# Exploring mutations in a minibinder against a springtail globin

The starting design is a 69-residue minibinder that lays two helices and their connecting loop against a globin from Collembola (springtails).

Target sequence: MSLTAEEKTAVQDTWGVVAKDLKGNSIKVFLHFFTMFPEYQKLFRGFADTPMDQLPENRRFKAHAFTVVSAINGLIDNLDDPEMLCELLVKTGQNHAKRSIKIGDFKNLNDCLMDLFSKIFGEAWTPVAKSGWSKVFSVVLEKVAEGLKLNE

Starting binder: MSEFTEGLSPEERRELREALKAAADELGEYIAFNFGPVDEDNEEERDLYEFLSGLALAIYEFAERIPEQ

Predicted complex (target, then binder):
Amino acid sequence: MSLTAEEKTAVQDTWGVVAKDLKGNSIKVFLHFFTMFPEYQKLFRGFADTPMDQLPENRRFKAHAFTVVSAINGLIDNLDDPEMLCELLVKTGQNHAKRSIKIGDFKNLNDCLMDLFSKIFGEAWTPVAKSGWSKVFSVVLEKVAEGLKLNE
Amino acid sequence: MSEFTEGLSPEERRELREALKAAADELGEYIAFNFGPVDEDNEEERDLYEFLSGLALAIYEFAERIPEQ
């Protein structure tokens, strides 16, 4: 992973704002995700047909959103241990290989996060922060794809 | 709702809140990295995911209800 010290700090600082309210911010992430990619909501039997304005109160939606954002939190906690970070990502790919989840689905989530960050961080969304997050997400896609391939 | 933690000092409540949030986060991370949320062909694994992710959220929500003072 080729993050500069400044990029790593910017990623950790911006994520720290999100992590102050993991539950509330996870809801925002997945409302944004389903706005950008409406077809993904249909994959979740527990809230496939739940109107968008009711999703924040749906317990299965909240639990899923919290779980995924907790995973991102774990990845950022490991920015100082790139070997561990890469192992987690390859394992994630291996564990998703036998499900109907493809590398494009991970890319779509990454695109959603980048778009959301550009809208919520304001002046903290500096070129350094954008570059740092772009590099993190590039590693995510590379290592998840590696894990998906290992389980063929 | 402080009735479950009224016997704890403010410091003990802070420590418990942090411990529970950490536990919820670790469980959520484990689930996300190992199970995934969508499995059209494995109802048992989907049910386990929904149960465990709900448990992680419930732990986090309990921690949020512990008074800060």
């Amino acid at each position: 992973m080729s993050l500069t010290a400044e990029e790593k700090t910017a990623v950790q600082d911006t994520w720290g704002v999100v992590a102050k309210d993991l539950k509330g911010n996870s809801i925002k992430v997945f409302l944004h995700f389903f706005t950008m990619f409406p077809e993904y909501q249909k994959l979740f039997r527990g809230f496939a047909d739940t109107p968008m304005d009711q999703l924040p109160e749906n317990r299965r939606f909240k639990a899923h959103a919290f779980t995924v954002v907790s995973a991102i939190n774990g990845l950022i906690d490991n920015l100082d241990d790139p070997e561990m970070l890469c192992e987690l990502l390859v394992k994630t790919g291996q564990n998703h290989a036998k499900r109907s989840i493809k590398i494009g689905d991970f890319k779509n989530l990454n695109d959603c996060l980048m778009d959301l960050f550009s809208k919520i961080f304001g002046e903290a969304w500096t070129p350094v922060a954008k570059s740092g997050w772009s590099k993190v997400f590039s590693v995510v896609l590379e290592k998840v794809a590696e894990g998906l391939k290992l389980n063929e | 709702m402080s009735e479950f933690t009224e016997g704890l000092s403010p410091e003990e409540r802070r420590e418990l809140r942090e411990a529970l949030k950490a536990a919820a986060d670790e469980l959520g991370e484990y689930i996300a990295f190992n199970f995934g949320p969508v499995d059209e062909d494995n109802e048992e694994e989907r049910d386990l995911y929904e149960f465990l992710s709900g448990l992680a959220l419930a732990i986090y929500e309990f921690a949020e209800r512990i008074p800060e003072q």

The first helix runs along target F66, T67, S70 and A71, with binder F33 reaching target L75 and L88. The loop lies near target F44, H64 and R99. The second helix rests on target A63 and F66 and forms salt bridges with nearby lysines and arginines.

All structures and outcomes here are computed, and nothing has been measured in a lab. Each variant is compared with the reference, the best design up to that point.

## 1. A24I

How does A24I change binding to the target?

Prediction: It erodes binding. Binder A24, in the first helix, sits against target F66. Isoleucine keeps that contact, but neighbouring D25 loses its hydrogen bonds to target S70 and N73. The added bulk may nudge the helix out of place.

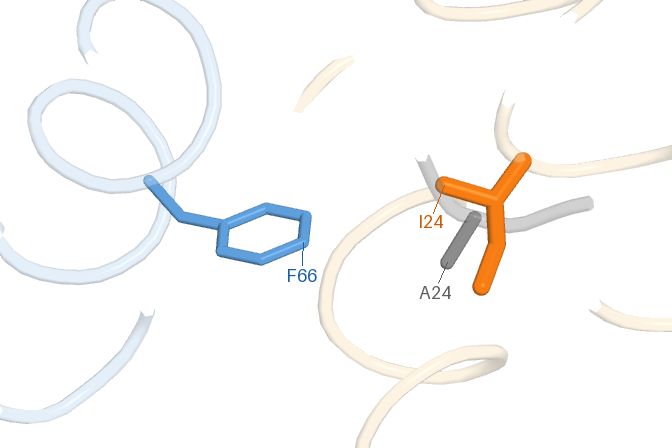
A24I beside target F66, with the old side chain gray, the new one orange and target residues blue. Each close-up shows one of several predicted models, with close polar atoms joined by dashes; the discussion ignores those that don't recur across predictions.

## 2. A24R

What is the expected effect of A24R?

Prediction: It is expected to diminish binding. Arginine also lies against target F66, and binder D25 loses the same hydrogen bonds. New contacts elsewhere do not compensate, suggesting that space here is tight.

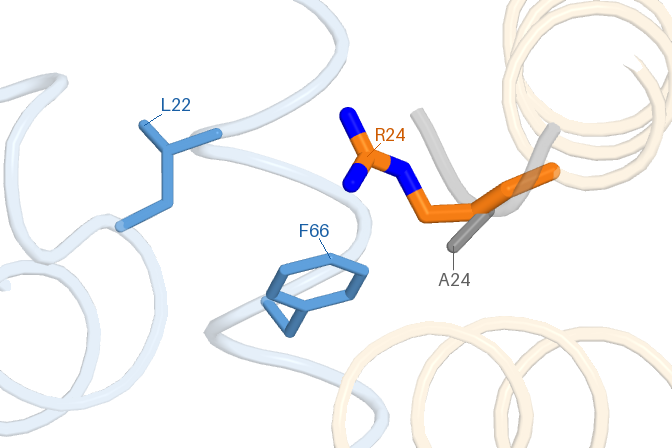
A24R with target L22 and F66.

## 3. D47E

Is my colleague right that D47E should bind more poorly than the reference?

Prediction: No, it should bind more strongly. Neither acid makes a steady target contact from this second-helix position, although binder P37 gains contacts with target N95 and R99. Glutamate suits helices better than aspartate, so the benefit may be indirect. D47E is carried forward.

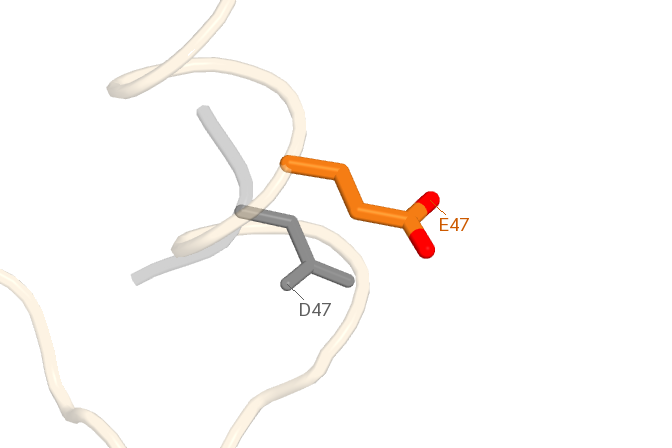
D47E, with no target residue close enough to draw.

## 4. Y60I

What does Y60I do to binding?

Prediction: It weakens binding. Binder Y60, in the second helix, lies against target L22, K23 and F66 and hydrogen-bonds to the L22 backbone. Isoleucine keeps only K23 and F66, probably because it lacks the ring's reach and the hydroxyl. Binder D25 also loses its hydrogen bonds.

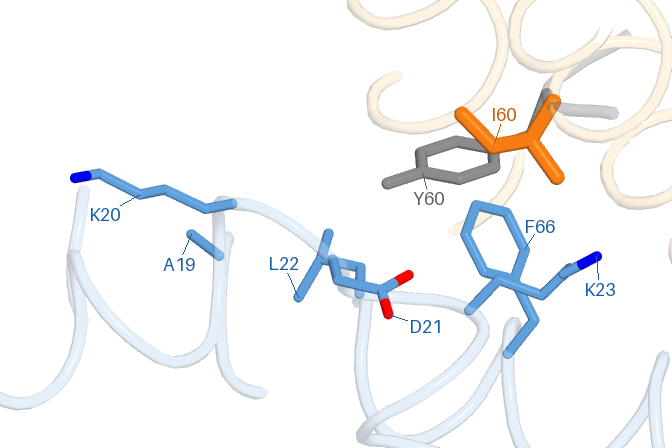
Y60I with target A19, K20, D21, L22, K23 and F66.

## 5. E50G

What effect should we expect from E50G?

Prediction: Essentially none. Binder E50, in the second helix, forms a salt bridge with target R60, which glycine hardly reaches. The charge pair apparently contributes little. The reference stays.

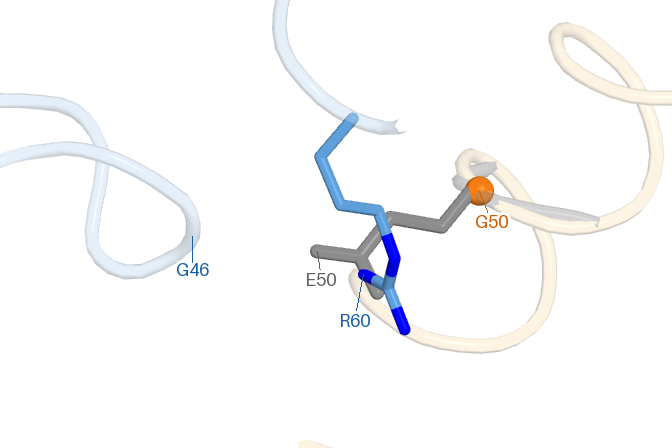
E50G with target G46 and R60.

## 6. L57F

Is it true that L57F should bind more poorly than the reference?

Prediction: Yes, far more poorly. Binder L57, in the second helix, nestles among target K23, R59, K62, A63 and F66. Phenylalanine touches the same residues, but distant binder P37 moves from target N95, H96 and R99 toward F44 and H64. The larger ring may fit only by shifting the binder.

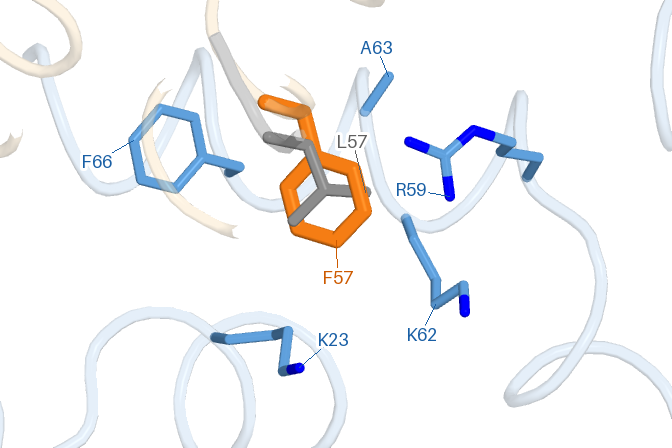
L57F with target K23, R59, K62, A63 and F66.

## 7. A24Y

How does A24Y change binding?

Prediction: It erodes binding severely. Tyrosine loses alanine's contact with target F66 and finds no steady replacement, while binder D25 again loses its hydrogen bonds. As with isoleucine and arginine, crowding is the likely cause.

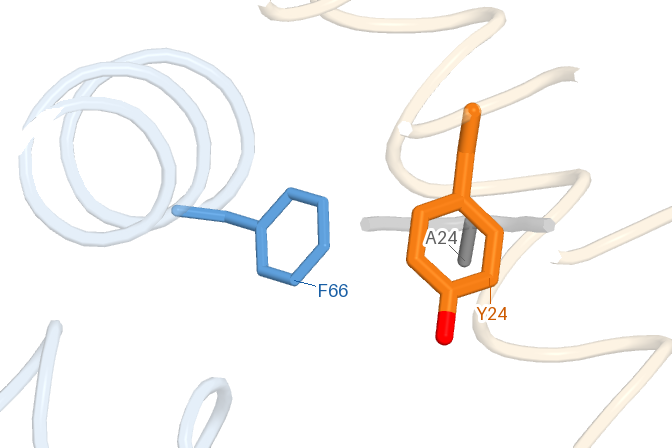
A24Y with target F66.

## 8. P37E

What is the expected effect of P37E?

Prediction: It is expected to reduce binding. Binder P37 rests the loop against target N95, H96, R99 and I101. Glutamate adds hydrogen bonds to the target backbone at S100 and I101 but gives up N95 and H96. Proline's compact, rigid ring may matter more than those bonds.

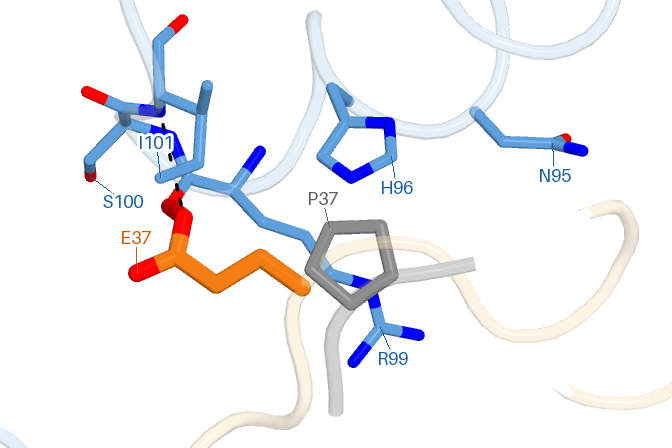
P37E with target N95, H96, R99, S100 and I101.

## 9. R46F

My colleague expects R46F to bind more poorly than the reference. Do you agree?

Prediction: Yes, binding should be weaker. Binder R46, early in the second helix, lies against target R45 despite their like charges, an arrangement that the flat tips of arginines can allow. Phenylalanine makes no steady contact, and binder P37 loses its packing against target N95, R99 and I101.

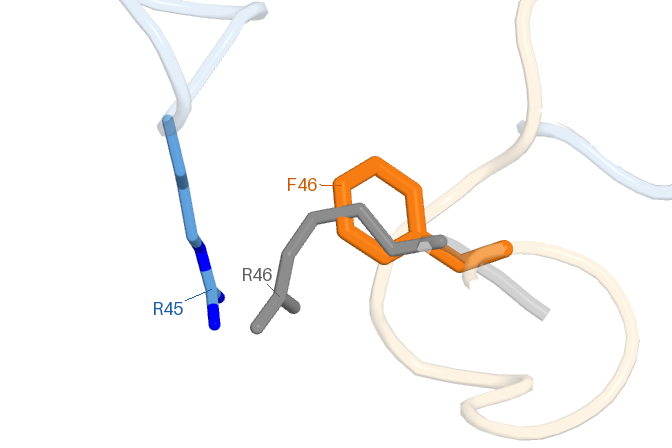
R46F with target R45.

## 10. E50Y

How does E50Y alter binding?

Prediction: It boosts binding. Tyrosine gives up the salt bridge but still lies against target R60, which now pairs with binder E47. Binder E40 also reaches target F44. Since glycine made little difference, the gain probably comes from adding the ring more than from removing the acid. E50Y joins the reference.

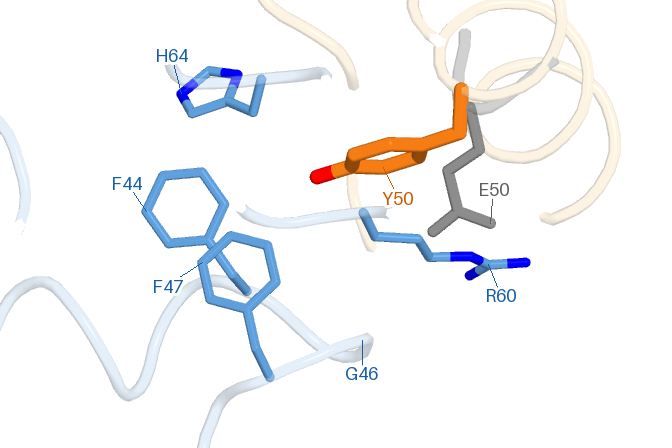
E50Y with target F44, G46, F47, R60 and H64.

## 11. L57F

What should we expect from L57F now that the reference has Y50?

Prediction: It is expected to diminish binding. This time phenylalanine keeps target K23, K62 and F66 but loses R59 and A63. In both backgrounds, leucine seems the better shape for this hollow.

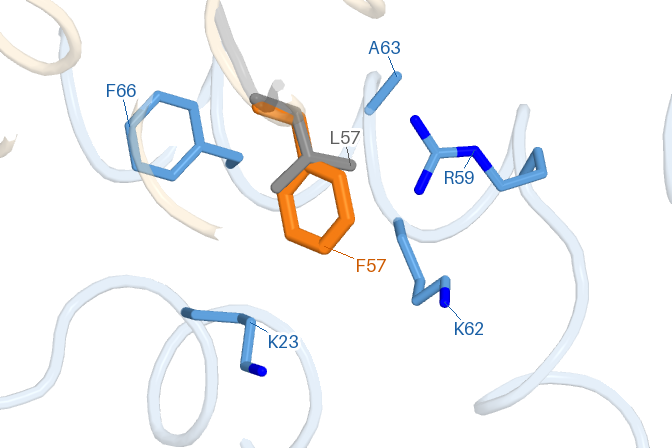
L57F with target K23, R59, K62, A63 and F66.

## 12. D25T

Is it true that D25T should bind more poorly than the reference?

Prediction: No, it should bind more strongly. Binder D25, in the first helix, hydrogen-bonds to target S70 and N73 but sits near the negative target D77. Threonine packs against target L22, S70 and N73, while binder E29 picks up a hydrogen bond to N73 and itself comes near D77. A neutral side chain seems to suit position 25, and losing the aspartate's hydrogen bonds may not be what hurt earlier variants. D25T is carried forward.

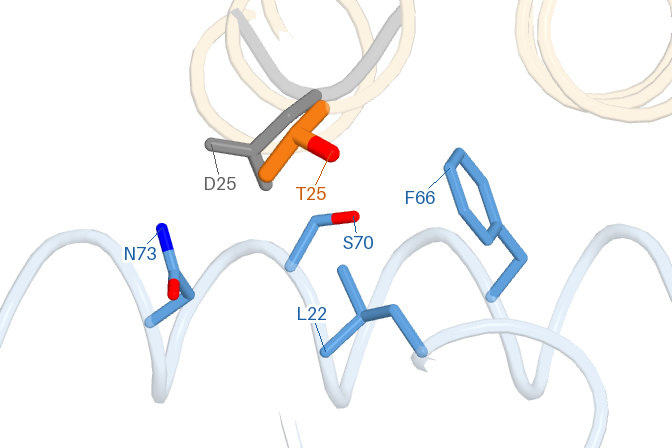
D25T with target L22, F66, S70 and N73.

## 13. E64A

What does E64A do to binding?

Prediction: It leaves binding about as is. Binder E64, late in the second helix, forms a salt bridge with target K23 but lies near target D21. Alanine removes both attraction and repulsion, which may cancel. The reference keeps E64.

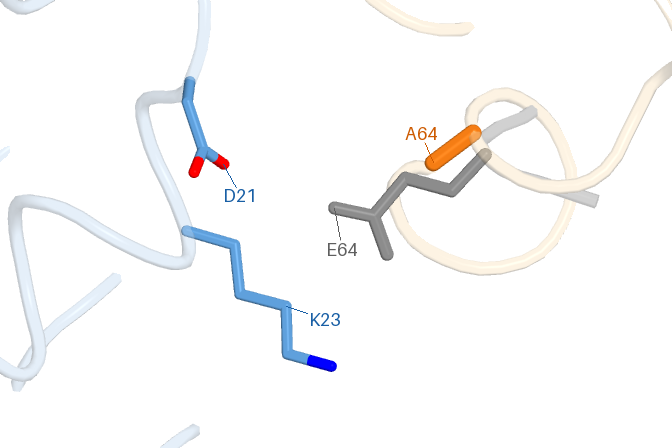
E64A with target D21 and K23.

## 14. G36H

What is the expected effect of G36H?

Prediction: It is expected to weaken binding. Binder G36, in the loop, only grazes target N95. Histidine hydrogen-bonds to target H96 and touches R99, but binder P37 loses its contact with N95 and its backbone bond to R99. Glycine may permit a loop shape that histidine disturbs.

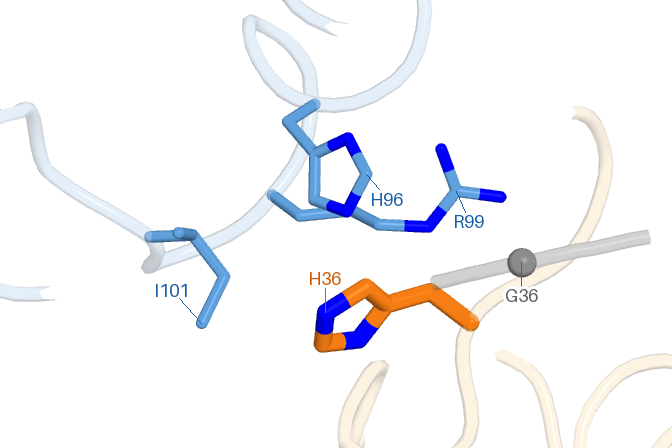
G36H with target H96, R99 and I101.

## 15. D41W

Would my colleague be right to expect poorer binding from D41W?

Prediction: Yes, much poorer. Binder D41, in the loop, forms a salt bridge with target R45. Tryptophan lies against target R99 instead, and binder E40 loses its hold on target F44 and the R45 backbone. Swapping a small acid for a bulky ring appears to unseat this stretch.

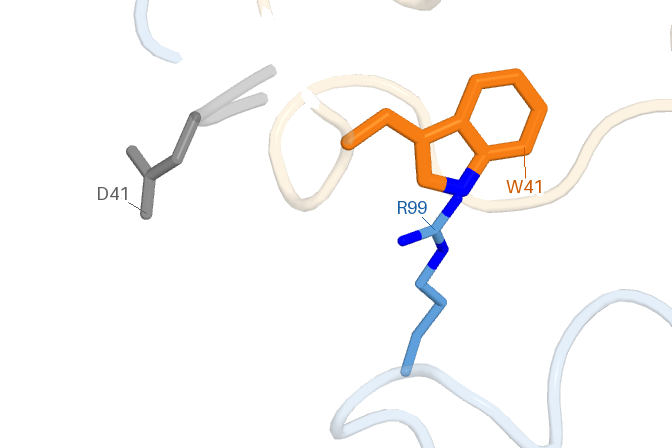
D41W with target R99, the old binder laid onto the new pose.

## 16. R46Q

How does R46Q change binding?

Prediction: It erodes binding. Glutamine removes the like-charge pairing with target R45 and R60 but scarcely reaches either, and binder D41 loses its salt bridge to R45. Both replacements of R46 disturb the loop, so this arginine may help position it.

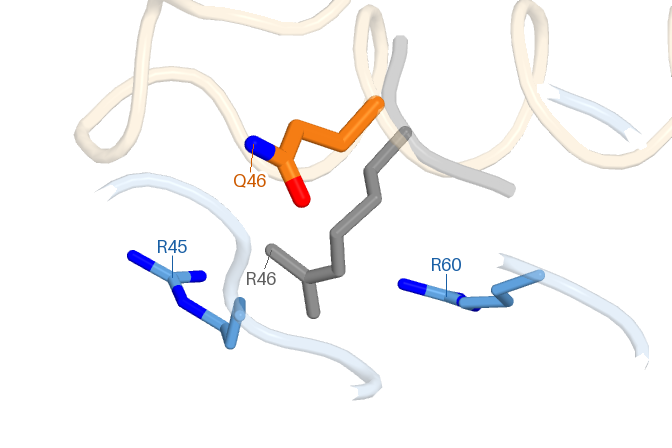
R46Q with target R45 and R60.

## 17. E29Q

What effect should we expect from E29Q?

Prediction: Little or none. In the first helix, glutamine keeps glutamate's contacts with target S70, N73 and G74. It also sheds the charge near target D77 and hydrogen-bonds to the G74 backbone. The contacts do not explain why this brings no gain. The reference keeps E29.

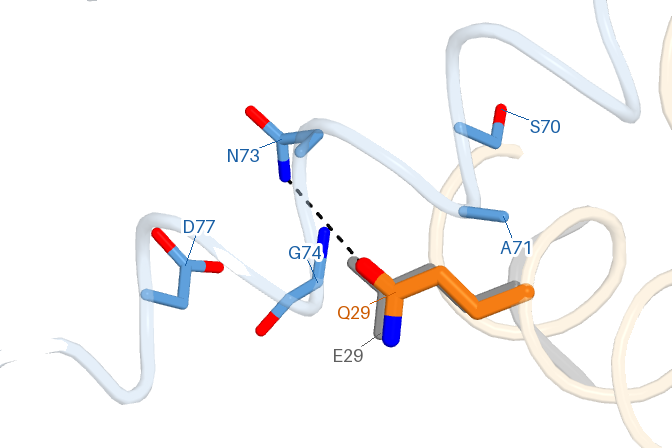
E29Q with target S70, A71, N73, G74 and D77.

## 18. V38F

Is it true that V38F should bind more poorly than the reference?

Prediction: No, binding should be comparable. Both side chains only brush target R99 from the loop, so the ring adds little. Binder R46 stops packing against target R45 at no evident cost, suggesting that this contact alone does not explain its value. The reference keeps V38.

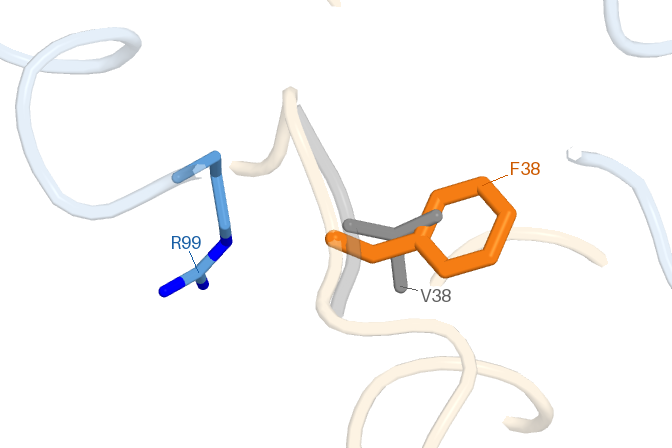
V38F with target R99.

## What the target wants from a binder

The best design carries D25T+D47E+E50Y. It is predicted to bind far better than the start, and its interface is modelled with confidence.

Final binder: MSEFTEGLSPEERRELREALKAAATELGEYIAFNFGPVDEDNEEERELYYFLSGLALAIYEFAERIPEQ

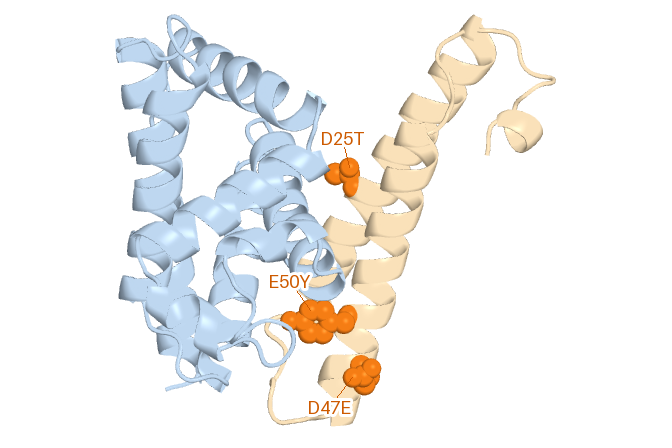
The final complex, with the target pale blue, the binder pale orange and the side chains that differ from the start as orange spheres.

Around target F66, the predictions favor a close fit: a small alanine at binder position 24, leucine at 57, and a tyrosine at 60 that reaches the target L22 backbone. Beside target S70 and N73, they prefer neutral threonine to aspartate at binder position 25. Binder F33, Y49 and E61 also contribute contacts, but were not varied.

Near target R45 and R60, the predictions favor an aromatic Y50, acidic D41 and E47, and R46 despite its like charge. In the loop, they favor flexible G36 followed by rigid P37, seated against target N95, H96, R99 and I101. Binder positions 29, 38 and 64 tolerate the replacements tried.

The predictions argue against extra bulk at binder positions 24, 36, 41 and 57, and against replacing P37, R46 or Y60 as tried here. They also caution against judging a mutation by one salt bridge or hydrogen bond, because the fit of the surrounding residues often seems to matter more.